# Mutating a minibinder against an SgcJ/EcaC family oxidoreductase

The target is an SgcJ/EcaC family oxidoreductase from Streptomycetaceae.

Target sequence: MNTETADIKAIEQIVATVERTQRAKDAEGFLALFHPDALWTTGHGKVLIGFDAIAEFTRAVLPNASWDGEVTYEAIHLQFLRPDVAAVKVRQVYHSAEGDTEGAPLYVMTKQDDGTWLLHACQNTEVRAD

Starting binder: SKKGFGKMSERQVKKQLEILLELLKKEGVSEEERKEFAKLYEEFVKKNRESYPPFTLIFMLFDLYEEFLKEVKERRKQ

A model of the two together, with the target as the first chain:
């Protein structure tokens, strides 16, 4: 397997792990995906700078949110900005009996010296109904 | 194109409040102050339920919870 193909698979595995940990409300599994200097702006506009802020928010919210619908995450476009920097457009859907809602996260991921990929910047945007 | 969005159900509204009240209790917030939060929570949901999808409203309710908890802790310093 060449380097680019292995990196694509690793990046797709991160998106799959986001889905799995979000569905399981697994705060520590989700947090393990983040770079220490990561940035996250949530779909409701909360700005979280650095791992400690992301962790505090995630540990408070994810296991304690009453939302019990199914969430799905699909990588719809992957672009290498540099060999060790990827931008991934994701389609996020919350499925529920009361209706579906959609987010459009952008994930910027970086490849570490040991070859692993981490979430470095996450920007969510709520997809509005027309 | 996707039409509209789902709303936070009455069941979810009640369940989320119960969870947040239990978190306040674990933080040592008094019964009187928990009743105060429940009123603020209900007013906030009434105002915003029609305007935001469930996952957004839930995040906003956690913001309300955190701000309330901070206010209670500040009262105790005084």
């Amino acid at each position: 397997m060449n380097t680019e193909t292995a990196d694509i698979k690793a990046i797709e595995q991160i998106v799959a792990t986001v889905e799995r940990t979000q569905r399981a409300k697994d705060a520590e599994g989700f947090l393990a995906l983040f770079h220490p200097d990561a940035l996250w702006t949530t779909g409701h506009g909360k700005v979280l700078i650095g791992f400690d802020a992301i962790a505090e928010f995630t540990r408070a919210v994810l296991p304690n949110a009453s939302w019990d619908g199914e969430v799905t995450y699909e990588a719809i476009h992957l672009q290498f900005l540099r060999p060790d920097v990827a931008a991934v457009k994701v389609r996020q859907v919350y499925h529920s009996a009361e209706g579906d809602t959609e987010g459009a996260p952008l994930y910027v991921m970086t490849k570490q010296d040991d070859g692993t990929w981490l979430l470095h910047a996450c920007q969510n945007t709520e997809v509005r109904a027309d | 194109s996707k039409k509209g969005f789902g709303k936070m159900s009455e069941r979810q509204v009640k369940k989320q409040l119960e969870i947040l009240l239990e978190l306040l209790k674990k933080e040592g917030v008094s019964e009187e102050e928990r009743k105060e939060f429940a009123k603020l929570y209900e007013e906030f949901v009434k105002k915003n339920r029609e305007s935001y999808p469930p996952f957004t409203l839930i995040f906003m309710l956690f913001d309300l919870y955190e701000e309330f908890l901070k206010e209670v802790k500040e009262r105790r310093k005084q």

All structures and binding effects here are computed predictions, not laboratory measurements.

## 1. P53S + F59L

Predicted binding improves over the starting binder. Loop residue P53 rests against target T101 and E126, and serine adds a hydrogen bond to E126, as does the binder's T56. In helix 3, leucine keeps phenylalanine's contact with target H44 but trades T42, F57 and V61 for W67. Either change could be responsible, and the pair becomes the current lead.

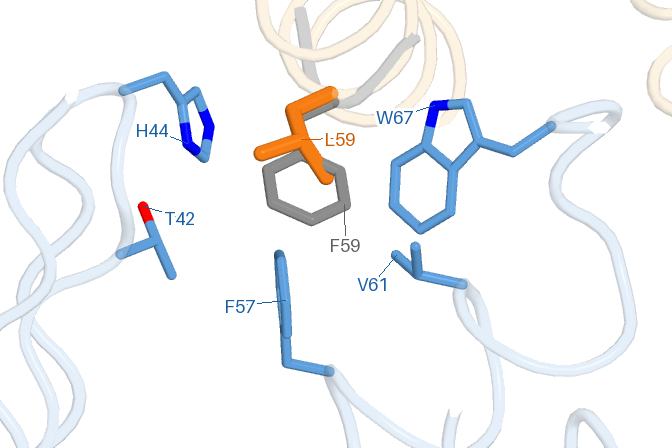
F59L near target T42, H44, F57, V61 and W67, with the old side chain gray, the new one orange and target residues blue. The close-ups each come from a single predicted structure, whose polar contacts are dashed; a bond that most other predictions lack is treated as absent in the text.

## 2. F62R

This mutant brings a large predicted loss. The helix 3 phenylalanine lies against target V61, N64 and A65, and with arginine the binder cannot be placed reliably. A charged group probably suits this largely nonpolar patch poorly.

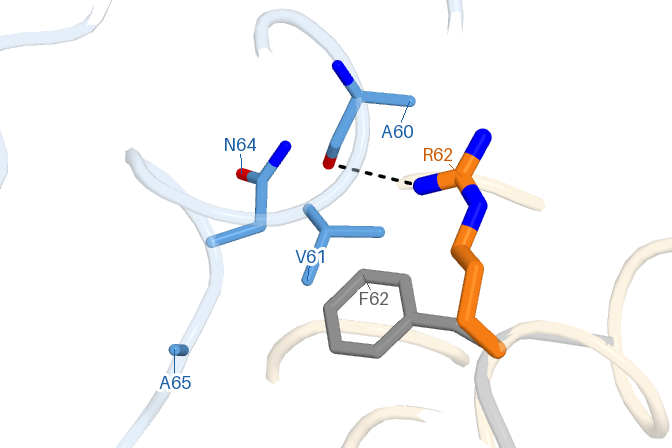
F62R beside target A60, V61, N64 and A65.

## 3. F55S + F62I

The pair ranks far below the current lead. Both mutations remove rings from helix 3. Residue 55 leaves target W67 for Y94, while I62 keeps target V61 and A65 but misses N64. New contacts appear elsewhere, yet the lost hydrophobic surface may matter more, at either position or both.

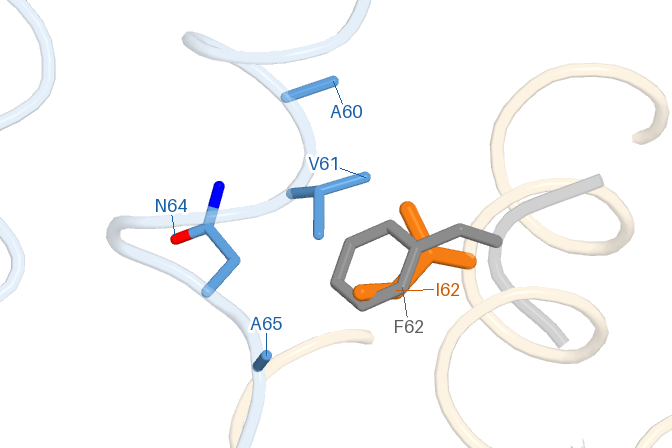
F62I beside target A60, V61, N64 and A65.

## 4. R11S

Predicted binding is essentially unchanged, and the lead keeps arginine. In this comparison, neither side chain at this helix 1 position holds a lasting contact. R11 forms a salt bridge with target D68 in some other models, but that pairing looks dispensable.

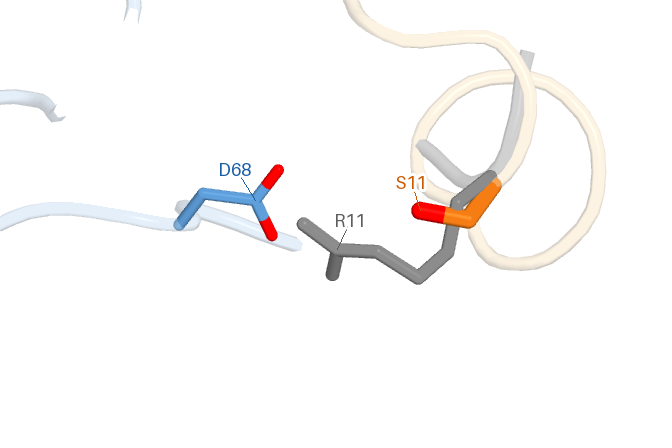
R11S near target D68.

## 5. G6P

A predicted gain makes this mutant the current lead. The glycine, in the binder's N-terminal loop, only grazes target E98, G99 and D100, whereas proline settles against E98 and G99. Its ring adds contact surface and may also stiffen the loop in a useful shape.

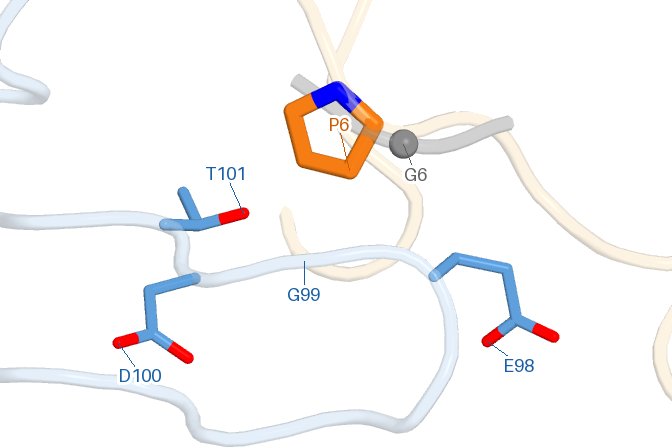
G6P beside target E98, G99, D100 and T101.

## 6. Q12W + I19H

These helix 1 mutations are expected to hurt badly, so neither is kept. W12 gives up glutamine's hydrogen bond to the target's S66 backbone, instead touching W67 and S96 and bonding to D68. H19 replaces isoleucine's packing against target N64 with hydrogen bonds to the N64 backbone and S66.

Meanwhile, the binder's Q16 loses a bond to target S66, and its L59 leaves target W67. The new rings may be disturbing their neighbors.

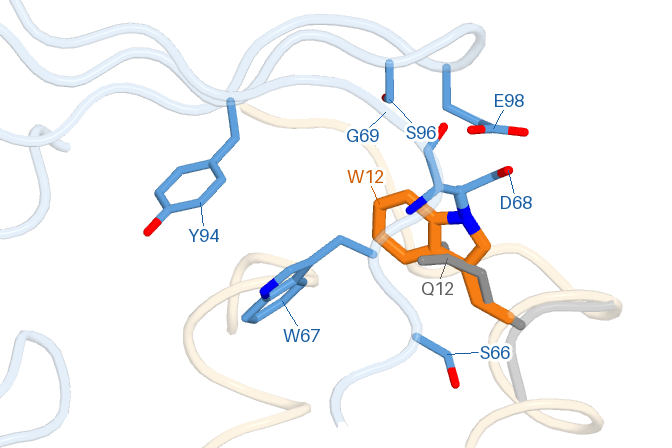
Q12W among target S66, W67, D68, Y94 and S96.

## 7. Q16T + L59Y

The combination is predicted to strongly destabilize the complex. From helix 1, Q16 bonds to the backbone of target N64 and S66. The shorter threonine still bonds to S66 but loses those backbone links. Y59 leaves target H44, reaching F57 and V61 and bonding to Q22.

Binder I19 and L23 also come away from target N64, and binder D63 loses its bond to target H44. Both helices seem to sit differently, though the cause could be either mutation.

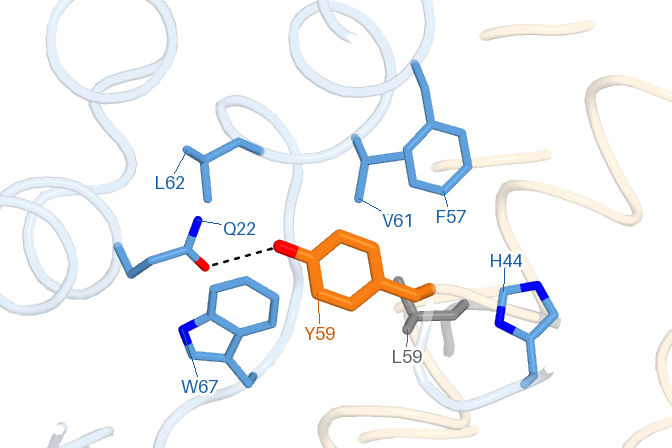
L59Y among target Q22, H44, F57, V61 and W67.

## 8. Q16T + T56R

This mutant ranks much lower than the lead. No dependable bound arrangement emerges, so the new contacts are unknown. The changes remove Q16's long amide and helix 3's T56, which touches target H44 and bonds to E126. Q16T now features in two large predicted losses, making it a suspect, but it is never tested alone.

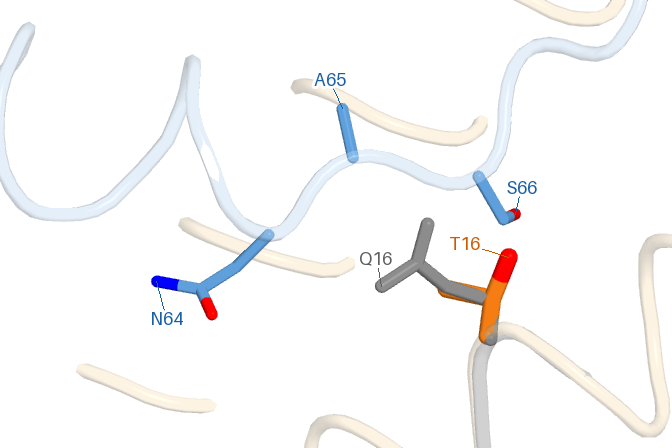
Q16T near target N64, A65 and S66, with the mutant laid onto the earlier design's pose.

## 9. T56Y

The substitution makes no clear predicted difference and is left behind. Tyrosine spreads across target G43, H44, T101 and E126, but loses threonine's hydrogen bond to E126. Binder S53 also switches its bond from target E126 to T101. Extra packing may roughly offset the lost polar contacts.

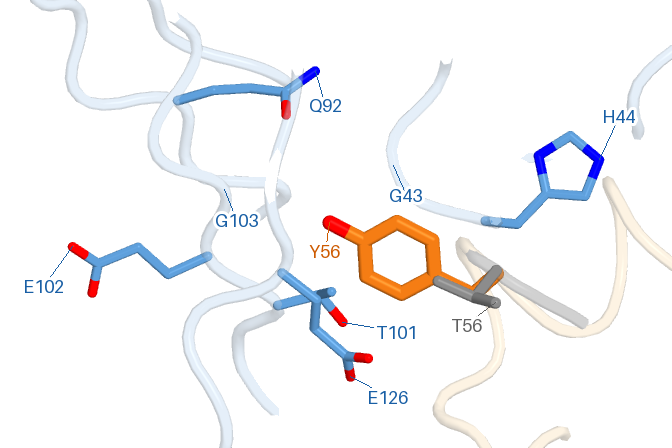
T56Y among target G43, H44, T101 and E126.

## 10. P6L + K15R

Predicted binding is reduced, and the lead stands. L6 keeps proline's contacts with target E98 and G99 and adds D100. In helix 1, R15 stays against target S66 and gains a salt bridge to D68, while binder S53 slips off target T101. These contacts do not readily explain the loss, although giving up proline's rigidity might.

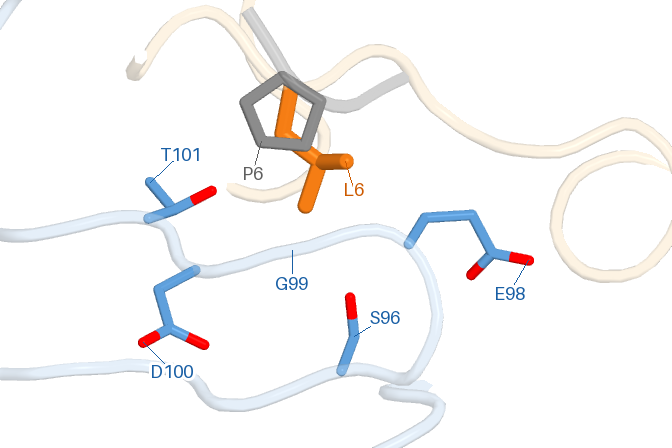
P6L beside target E98, G99, D100 and T101.

## 11. R11L + L59H

Together, these mutations produce a predicted loss. L11 cannot make the salt bridge to target D68 that R11 shows here. H59 keeps target W67 but exchanges H44 for F57. Since R11S is tolerated, histidine is the likelier cause, perhaps because its polar ring suits these aromatic surroundings less well than leucine does.

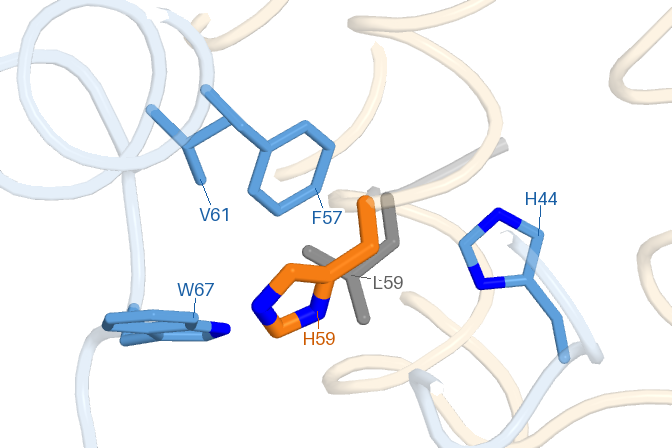
L59H among target H44, F57, V61 and W67.

## 12. Q12E + F55L

This pair ranks higher and becomes the current lead. Like glutamine, E12 touches target D68 and has a hydrogen bond with S66, now through its own backbone. It also lies against target W67 and bonds to Y94 and the D68 backbone. Those additions may outweigh repulsion from the target's acidic D68 and E98.

L55 retains phenylalanine's contacts with target W67 and Y94, and binder P54 joins it against Y94, though binder L59 leaves W67. Neither mutation can be credited separately.

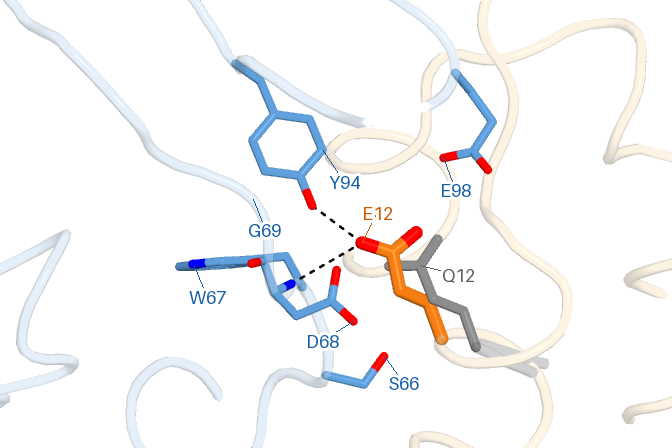
Q12E among target S66, W67, D68, Y94 and E98.

## 13. K2N + K3N

Replacing these N-terminal lysines leaves predicted binding about level. Neither holds onto the target, and afterward only N2 brushes target D130. Their charges appear to contribute little, and the lead is unchanged.

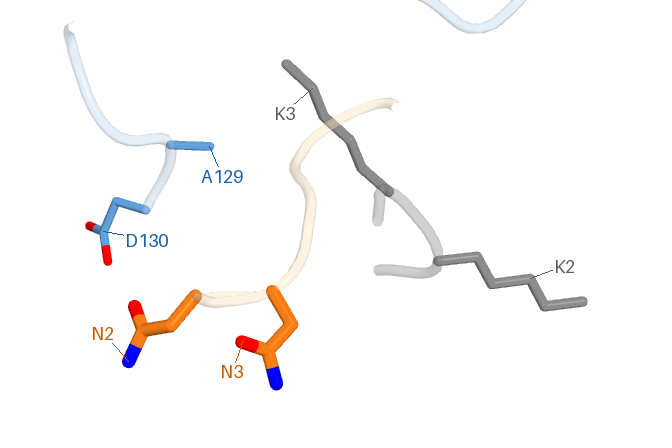
K2N + K3N near target A129 and D130, with the old binder laid onto the new pose.

## 14. F5G + S9T

The mutant ranks alongside the lead without displacing it. In the N-terminal loop, glycine gives up most of F5's contact with target A129, while threonine meets target E98 just as serine does. Binder E12 is also no longer close to that glutamate. These effects may be minor, or may cancel.

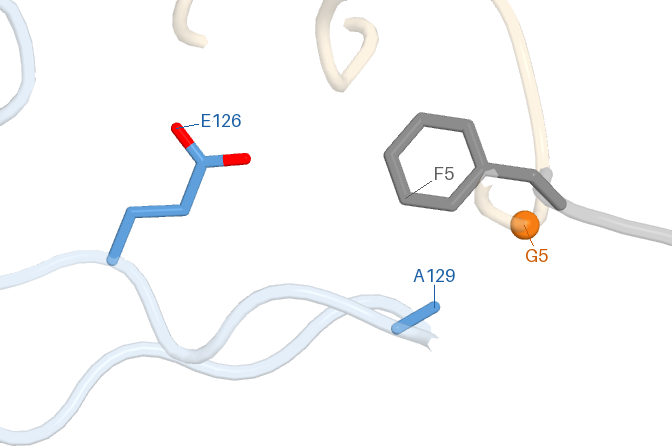
F5G near target E126 and A129.

## 15. K3N

Alone, K3N is expected neither to help nor to hurt, and it is not adopted. Neither lysine nor asparagine engages the target from this loop position.

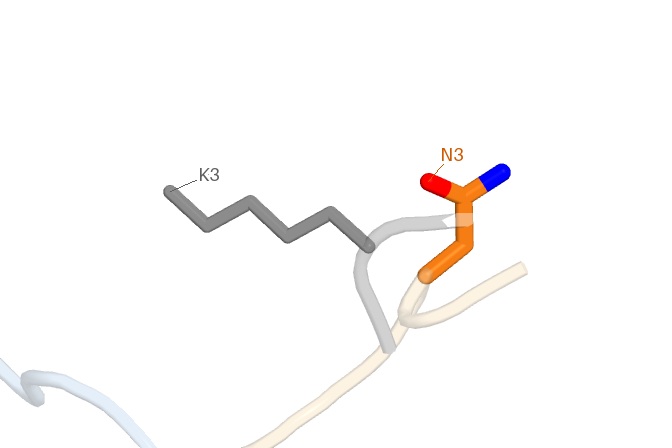
K3N, with the old binder laid onto the new pose and no target residue close enough to draw.

## 16. K3N + K77A

The predicted effect is negligible, so both lysines stay. K77 sits at the far end of helix 3 and, like residue 3, makes no persistent target contact before or after mutation.

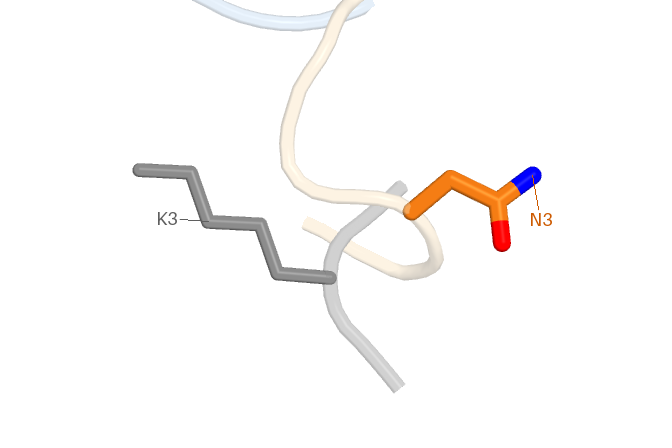
K3N in the double mutant, with the old binder laid onto the new pose and no target residue in range.

## 17. Q16E

This swap is predicted to destabilize the complex and is dropped. Glutamate keeps the contacts with target A65 and S66, including hydrogen bonds to S66, but loses the bond to the N64 backbone. Glutamine's amide can donate a hydrogen to a backbone carbonyl, which a charged carboxylate cannot. That fits the threonine mutants too, where the side chain can donate but probably lacks the reach.

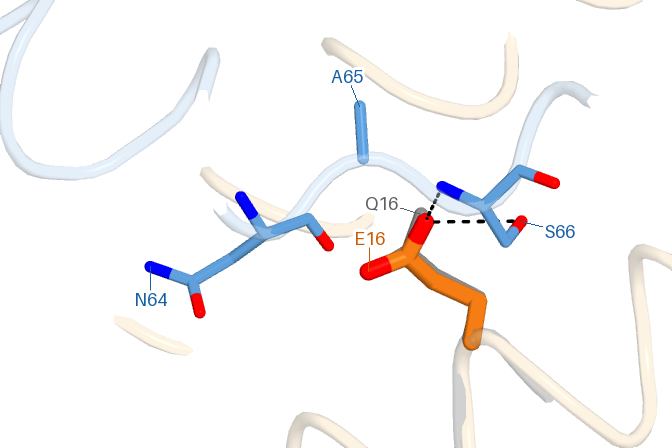
Q16E beside target N64, A65 and S66.

## The final design

The best design is mutant 12, which carries G6P + Q12E + P53S + F55L + F59L. It ranks far above the starting binder, and its interface is predicted with confidence.

Final binder: SKKGFPKMSEREVKKQLEILLELLKKEGVSEEERKEFAKLYEEFVKKNRESYSPLTLILMLFDLYEEFLKEVKERRKQ

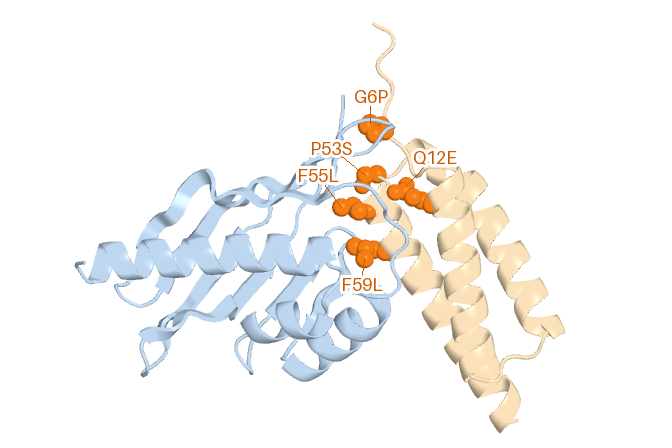
The final complex, with the target pale blue, the binder pale orange and side chains that differ from the start as orange spheres.

## What this target wants

The predictions favor a binder that holds the target's N64 to D68 loop with both helix 1 and helix 3. On helix 1, they favor glutamine at 16, apparently for its reach and donor amide. E12 fits by target W67 and Y94, while I19 and L23 cover target N64.

On helix 3, they favor hydrophobic side chains: F62 against target V61, N64 and A65, L55 against W67 and Y94, and L59 against H44 and F57. Binder I58, M60 and D63 are untested, but complete this face, with D63 pairing with target H44 and K46.

At the edges, proline is preferred at binder position 6, against the target's E98 to T101 stretch. Binder S53 and T56 offer hydroxyls to target E126, though tyrosine does about as well at 56. Binder positions 2, 3, 11 and 77 look tolerant.

The clearest changes to avoid are arginine at binder position 62 and glutamate at 16, each a predicted loss on its own. Threonine at 16, serine at 55, isoleucine at 62, arginine at 15 or 56, leucine at 6, polar rings at 59, and bulky rings at 12 or 19 are suspect, but appear only in pairs.